Interviewer: The target is the transcriptional repressor NrdR, or a domain of it: MKCGNRFTTYERLGDNPLIVVKADGSSQVFNREKLYRGISIACAKRPNIPNDKKTEIIDAIETALRNSGRAEINSKDLGDMVLEHLKPLDDVAYIRFASVYKDFQSIEEFQDALKGLK

The starting binder is a 94-residue minibinder: DDLADELLEELISMVKNGPSEKGLRRFFRALIEHMTQLETDLIILFEEYADGKISEEEYEEELEIIKEDIKFFKLMFELFIKMVKEYKKKKKKQ

The two are predicted to dock like this:
């Protein structure tokens, strides 16, 4: 099917865009490229996490969010979804990403996160 | 960057297993080597941009990575200081 079809991003993304609500109360539309960049920084030079694995993580997160029917997610919960995928793959990438996304309120939180790795 | 990997892996080991003198010495050396690399990375980045060898976009992307590494370094350094204090307390009781 190629002849006569309209191309719309709405059909590819479902009915409604997902809104990410940040800690300061501001919001923005979910941006796959922005999430990829955050993951890439945390996974820089980690051999166990090649680019296709990063893409798999984002695809899985988008699918889970679409299936949930949610219109909104706070950025902390979005970060937790990434962390769930990173934890079995690479401890270093996990804790690097957590240090930015969880915005540890104390050094004890950072230490506790490190203790939780196996 | 192998230095960043060594730094974090040693930190994770000491948090899980408790600080040791050998671990603290290795971590401190890796921490200083990492700091030296961050300084070198900043110098090279600014020189390449000033010489027109990289675009403003490339400069901003690389700078963002270095800024995040600096934040992570600060967390690791603070935890190192805490573990040195804990190690001294443990040795004093023994």

How does it sit?

Designer: The structures, and every call on whether binding rises, falls or holds, are computed rather than measured. Binder helices 1 and 3 lie against a largely helical surface. Binder Leu8, Leu11, Ile12, Val15, Phe72, Leu75 and Leu79 cover a hydrophobic patch that includes target Val92, Ile95, Ile107, Phe110, Leu114 and Leu117. Around it, binder Asp5, Asp69 and Lys82 form salt bridges with target Arg46, Arg96 and Glu108, respectively.

Interviewer: Take the binder mutant F72W/E78Y/K82H. In helix 3, Phe72 rests on target Ile95, Arg96 and Phe110, Glu78 grazes Ile107, and Lys82 bonds to Glu108 and Gln111. Would it be preferred over the start?

Designer: No, the start is predicted to bind far better and remains the baseline. The mutant has no reliable pose. Tryptophan may crowd the phenylalanine's site, but any of the mutations could be responsible.

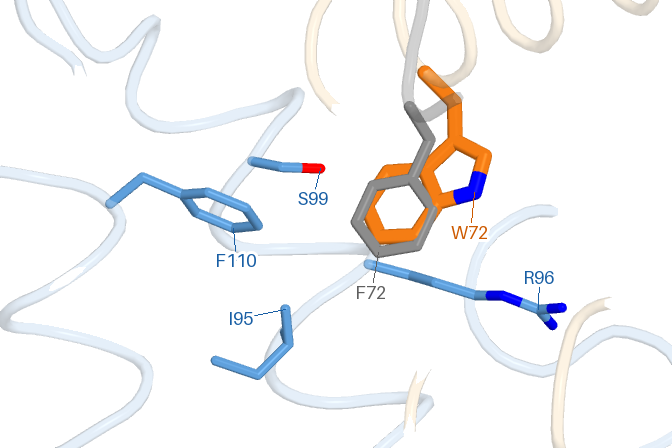
F72W beside target Ile95, Arg96, Ser99 and Phe110, with the old side chain gray, the new one orange and the target blue. Here and below, any dashes link polar atoms that lie close in one sampled model; the discussion ignores those that don't recur across predictions.

Interviewer: Which way does E61F/E68A shift affinity? Both are in helix 3, where Glu61 has no lasting target contact and Glu68 leans on target Ile41.

Designer: Sharply upward in the prediction, so this becomes the baseline. Phe61 lies against target Arg37, while Ala68 only brushes Ile41 and Val100. Binder Ile65 now reaches target Ile41, and binder Asp41 pairs with target Lys45. An aromatic ring suits arginine's flat surface, and removing a glutamate may ease packing near Ile41, though their effects can't be separated.

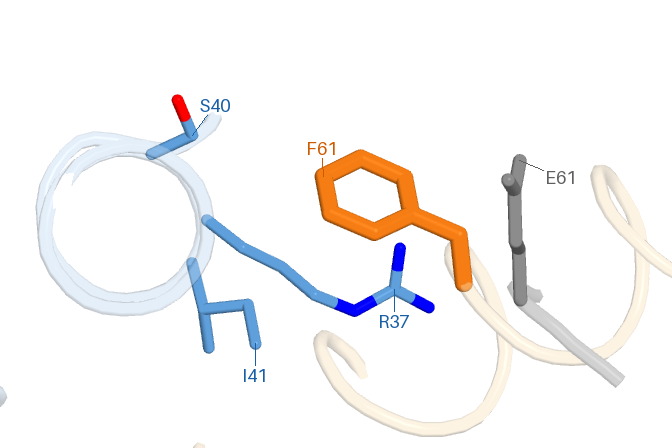
E61F with target Arg37, Ser40 and Ile41.

Interviewer: Does E39K/E64M improve binding? Glu39 in helix 2 is off the interface; Glu64 in helix 3 pairs with target Arg37 and touches Ile41.

Designer: No, predicted binding worsens, and the baseline stays. Lys39 makes no contact either. Met64 still touches Ile41 but cannot form the salt bridge, a plausible source of the loss.

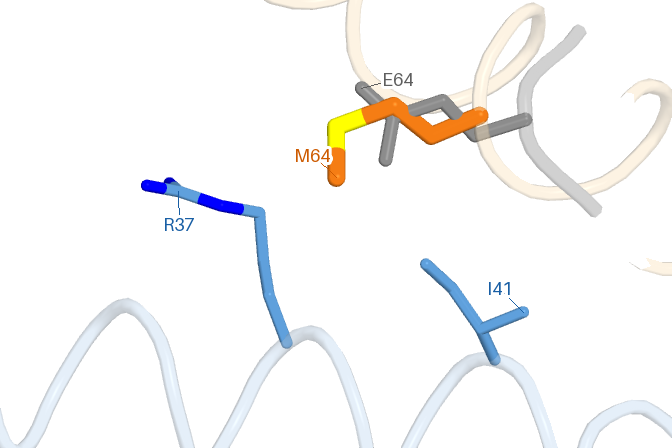
E64M with target Arg37 and Ile41.

Interviewer: Tighter, looser or the same for D1L/D5E/K71V? Terminal Asp1 is free, Asp5 in helix 1 pairs with target Arg46, and Lys71 in helix 3 bonds to target Asp103 and the Ser99 backbone.

Designer: About the same, as computed, so it isn't kept. Leu1 stays free, Glu5 preserves the salt bridge, and Val71 rests on Ser99. Binder Ile12 gains contact with target Leu114, so new packing may offset the lost polar bonds.

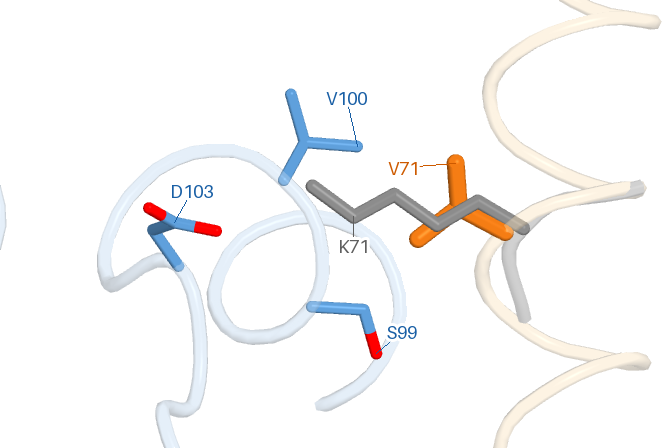
K71V with target Ser99, Val100 and Asp103.

Interviewer: Does L75I/K82N reduce affinity? In helix 3, Leu75 sits against target Phe104 and Phe110, and Lys82 bonds to Glu108 and Gln111.

Designer: Yes, predicted affinity falls, and it is set aside. Ile75 keeps both aromatic partners, but Asn82 only skims Ile107, and binder Glu78 loses that residue. The short, neutral asparagine's missing bonds are the likelier cost, although isoleucine's branching could also matter.

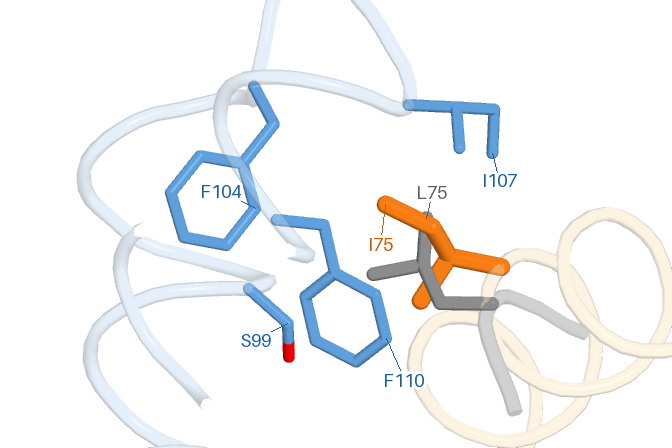
L75I with target Ser99, Phe104, Ile107 and Phe110.

Interviewer: Would L8A/F61E/E78K beat the baseline? Leu8 in helix 1 contacts target Asp91, Val92 and Ile95, Phe61 covers Arg37, and Glu78 touches Ile107.

Designer: No, the baseline is predicted to bind better. Ala8 retains only Val92, Glu61 loses Arg37, and Lys78 still touches Ile107. Binder Asp5 and Glu9 gain salt bridges to target Arg96 and Arg46. Losing the ring at 61 may outweigh those gains, but it isn't isolated.

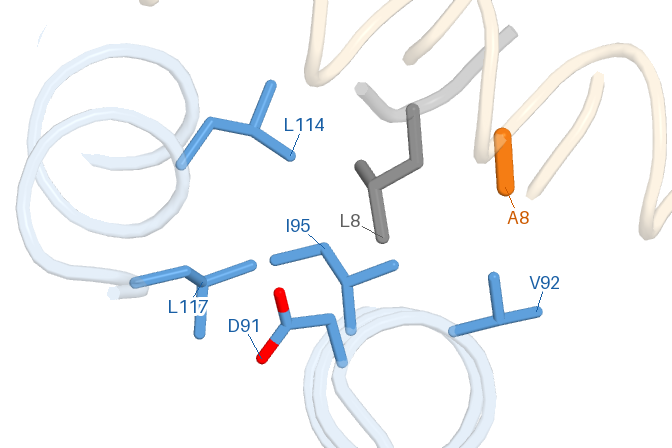
L8A with target Asp91, Val92, Ile95, Leu114 and Leu117.

Interviewer: Which direction for K92A? Binder Lys92, near the end of helix 3, has no regular target partner.

Designer: Neither; predicted affinity is essentially unchanged, and the baseline stands. Alanine makes no contact either, as fits a position away from the interface.

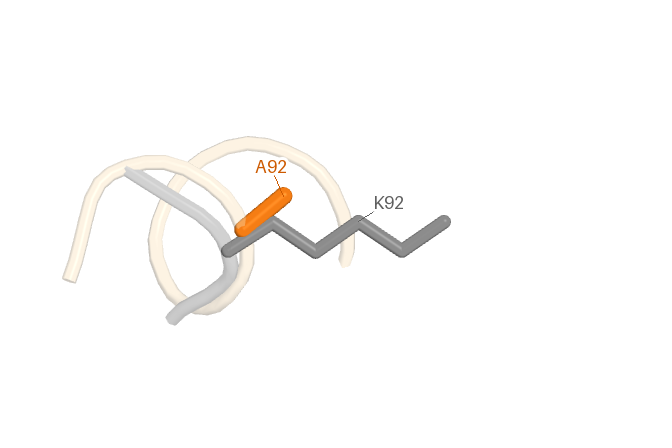
K92A, with no target residue near enough to draw.

Interviewer: Does D5N/L8A improve binding? In helix 1, Asp5 pairs with target Arg46, and Leu8 contacts Asp91, Val92 and Ile95.

Designer: Yes, predicted binding improves, making this the baseline. Asn5 hydrogen-bonds to target Arg96 and the Ala44 backbone, and it and Ala8 both touch Val92. Binder Glu9 takes over Arg46, though binder Asp41 loses target Lys45. An amide can both donate and accept hydrogen bonds, and the small alanine may let it settle into place. L8A also appeared in a weaker mutant, so its value may depend on its companions.

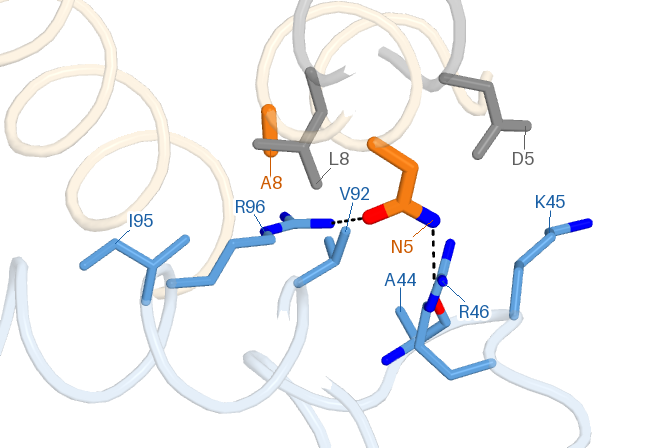
D5N/L8A, with the old binder laid onto the new pose, beside target Ala44, Lys45, Arg46, Val92, Ile95 and Arg96.

Interviewer: What's the verdict on D1V/E9R? Asp1 grazes target Lys45, while Glu9 in helix 1 pairs with Arg46 and touches Val92.

Designer: Looser, by prediction, so it is dropped. Neither new residue holds a contact, and binder Asn5 loses its bond to target Ala44. Arginine at 9 probably turns attraction to Arg46 into repulsion.

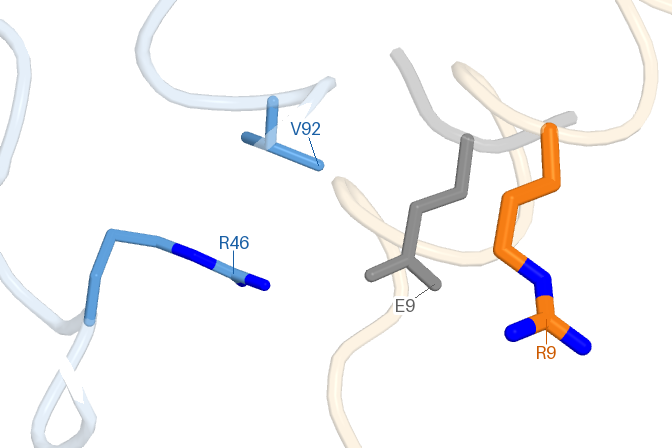
E9R with target Arg46 and Val92.

Interviewer: Does D69E/M76F reduce affinity? In helix 3, Asp69 forms a salt bridge with target Arg96, and Met76 just reaches Phe110.

Designer: Yes, the predicted loss is large, and the baseline holds. No dependable pose emerges, so contacts can't explain it. The charge is preserved, but both side chains grow, which might overfill the interface.

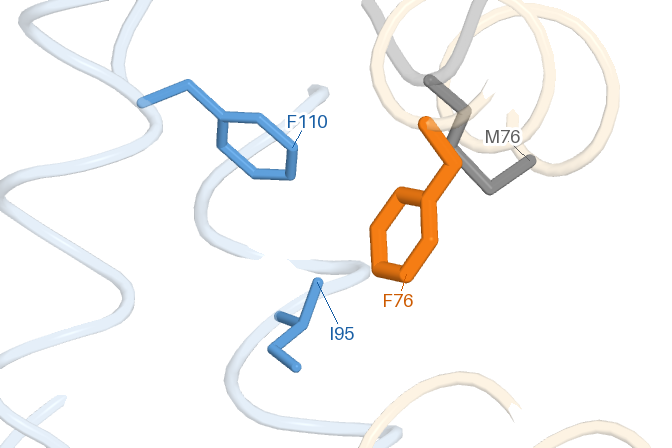
M76F with target Ile95 and Phe110.

Interviewer: Would I12F be preferred? Ile12 in helix 1 lies against target Asp91 and Leu117.

Designer: No, the baseline is predicted to bind far better. Phe12 keeps those partners and adds Leu114, but binder Asn5 and Lys16 lose their hydrogen bonds to the backbone of target Ala44 and Leu117. The bulky ring probably displaces helix 1, which new contacts along helix 3 don't make up for.

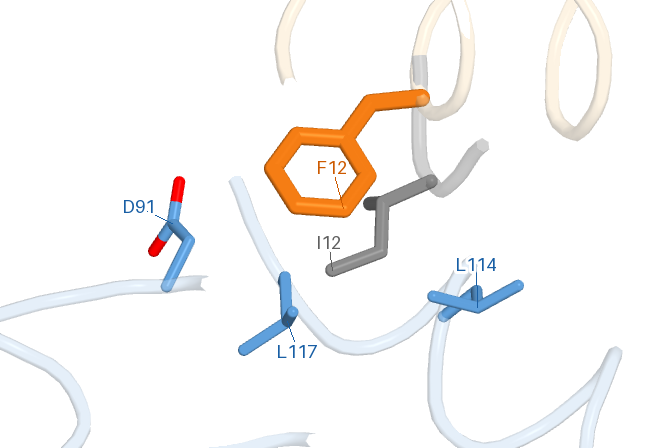
I12F, with the old binder laid onto the new pose, beside target Asp91, Leu114 and Leu117.

Interviewer: Where does N5D/S20T/E64K move affinity? Asn5 engages target Ala44, Val92 and Arg96, Ser20 is in a loop off the interface, and Glu64 now only brushes Arg37 and Ile41.

Designer: Steeply downward in the model, so we keep the baseline. Asp5 trades the asparagine's contacts for a salt bridge to Arg46, Thr20 stays free, and Lys64 touches Ile41. Aspartate can't donate a hydrogen bond to the backbone, and lysine brings positive charge near Arg37; either could hurt.

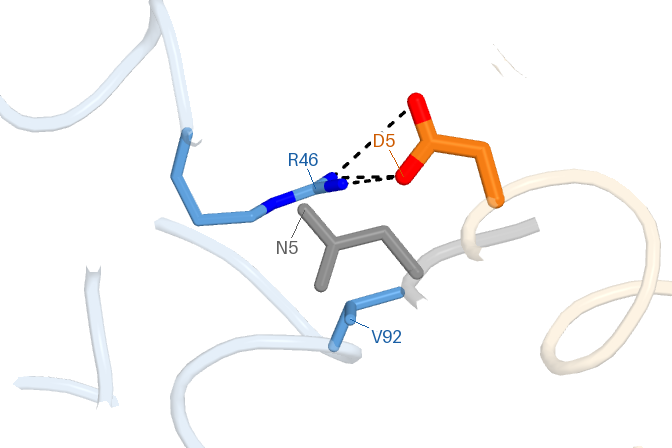
N5D, with the old binder laid onto the new pose, beside target Arg46 and Val92.

Interviewer: Does D69R improve binding? It replaces the helix 3 aspartate paired with target Arg96.

Designer: No, predicted binding is far worse, and it isn't kept. Arg69 finds no partner, and binder Ile12 and Lys16 lose their packing and hydrogen bond, respectively, with target Leu117. A long, positive side chain facing Arg96 is probably repelled and unsettles the pose.

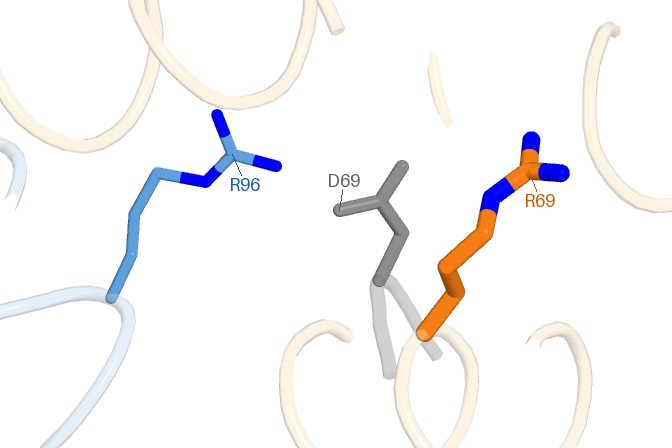
D69R with target Arg96.

Interviewer: Tighter, looser or the same with V15H/F72S? Val15 in helix 1 touches target Leu114 and Lys115; Phe72 sits among Ile95, Arg96, Ser99 and Phe110.

Designer: Much looser, as modelled, so the baseline stays. His15 keeps its partners and adds a hydrogen bond to the Leu114 backbone. Ser72 bonds to Ser99 and touches Val100 but gives up Ile95, Arg96 and Phe110, and binder Asp69 loses its salt bridge. The new hydrogen bonds probably can't replace a buried ring, though histidine may share the blame.

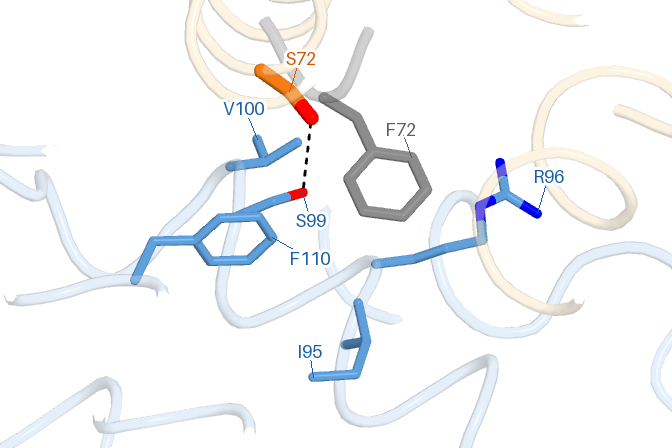
F72S with target Ile95, Arg96, Ser99, Val100 and Phe110.

Interviewer: Does N5V reduce affinity? Asn5 touches target Val92 and hydrogen-bonds to Ala44 and Arg96.

Designer: Yes, greatly in the prediction, and asparagine stays. Val5 retains Val92 but can make neither bond. As a lone mutation, it is good evidence that the amide matters here, although valine also suits a helix imperfectly.

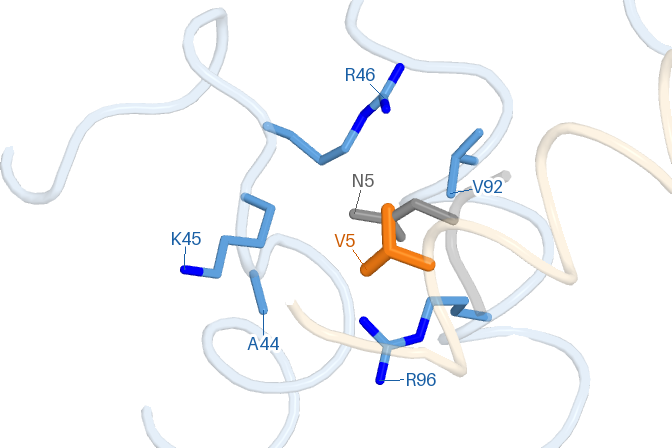
N5V with target Ala44, Lys45, Arg46, Val92 and Arg96.

Interviewer: Would A8E/K71M be favored over the baseline? Ala8 touches target Val92, while Lys71 now lies against Val100 and bonds to its backbone.

Designer: No, the baseline is expected to bind far better. Glu8 keeps Val92 and gains a salt bridge to Arg96, but binder Asn5 loses target Ala44 and Val92. Met71 hardly reaches Ser99. Since an earlier mutant tolerated losing Lys71, I suspect the glutamate disturbs Asn5.

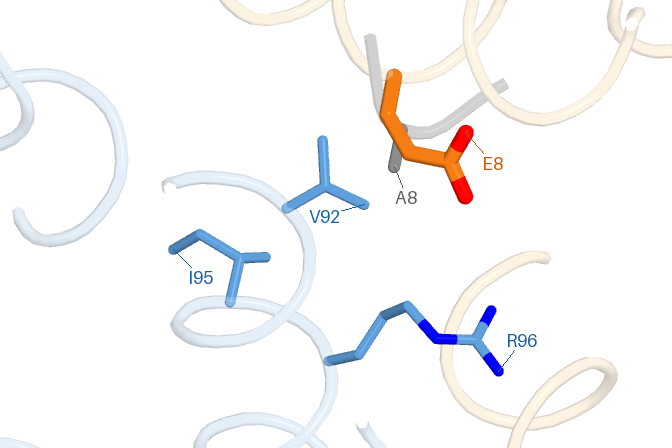
A8E with target Val92, Ile95 and Arg96.

Interviewer: Which direction for I65A/D69N/E78Q? Along helix 3, Ile65 touches target Ile41, Asp69 pairs with Arg96, and Glu78 touches Ile107.

Designer: Upward; predicted affinity rises, and this becomes the baseline. Ala65 and Gln78 keep the same partners, while Asn69 holds Arg96 through a hydrogen bond. Position 69 apparently needs no charge if it stays short and polar. Less bulk at 65 or less charge near Ile107 might help, but the contacts don't single out a cause.

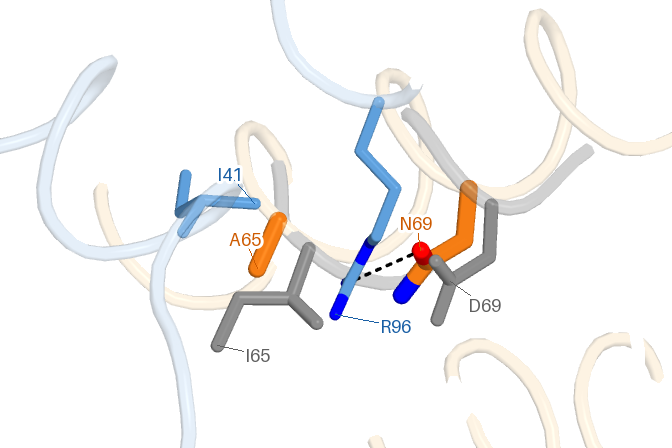
I65A/D69N with target Ile41 and Arg96.

Interviewer: Does M35R improve binding? Met35 is in helix 2, with no persistent target contact.

Designer: Yes, predicted binding improves, and it is carried forward. Arg35 has no such contact either, so the interface doesn't explain the gain.

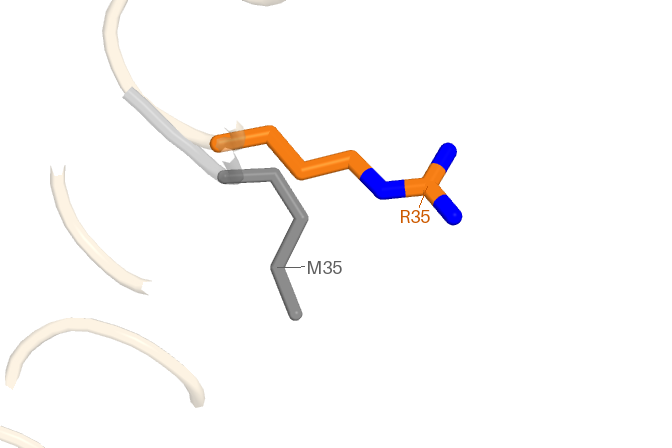
M35R, with no target residue near enough to draw.

Interviewer: Which design is best overall?

Designer: That one, carrying D5N/L8A/M35R/E61F/I65A/E68A/D69N/E78Q. It has a confident modelled interface and is predicted to bind far better than the start. Its sequence is: DDLANELAEELISMVKNGPSEKGLRRFFRALIEHRTQLETDLIILFEEYADGKISEEEYEFELEAIKANIKFFKLMFQLFIKMVKEYKKKKKKQ

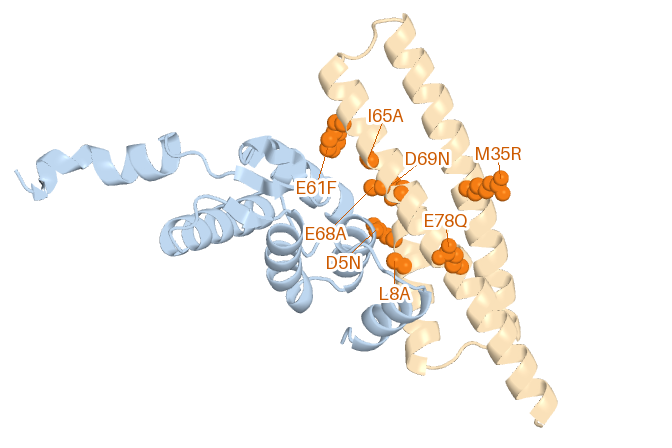
The final complex, with the target pale blue, the binder pale orange and side chains that differ from the start as orange spheres.

Interviewer: So what does this target want from a binder?

Designer: The predictions favor a hydrophobic center of well-matched size. Binder Phe72, Leu75 and Leu79 cover the surface around target Phe110, while Leu11, Ile12 and Val15 meet target Leu114 and its neighbors. At one edge they favor an aromatic at binder 61 and an acid at 64 beside target Arg37, with alanines at 65 and 68.

Around target Ala44, Arg46 and Arg96, they favor binder Asn5 with a small neighbor at 8, an acid at 9 and a short hydrogen-bond acceptor at 69. Binder Lys16 and Lys82 supply long polar side chains that reach the target's Leu117 backbone and Gln111.

The clearest things to avoid are an aromatic at binder 12, a positive charge at 69 and a nonpolar replacement for Asn5. With less certainty, because they came with other mutations, the predictions also disfavor resizing Phe72, enlarging 69 or 76, shortening Lys82, and placing glutamate at 8 or positive charge at 9 or 64.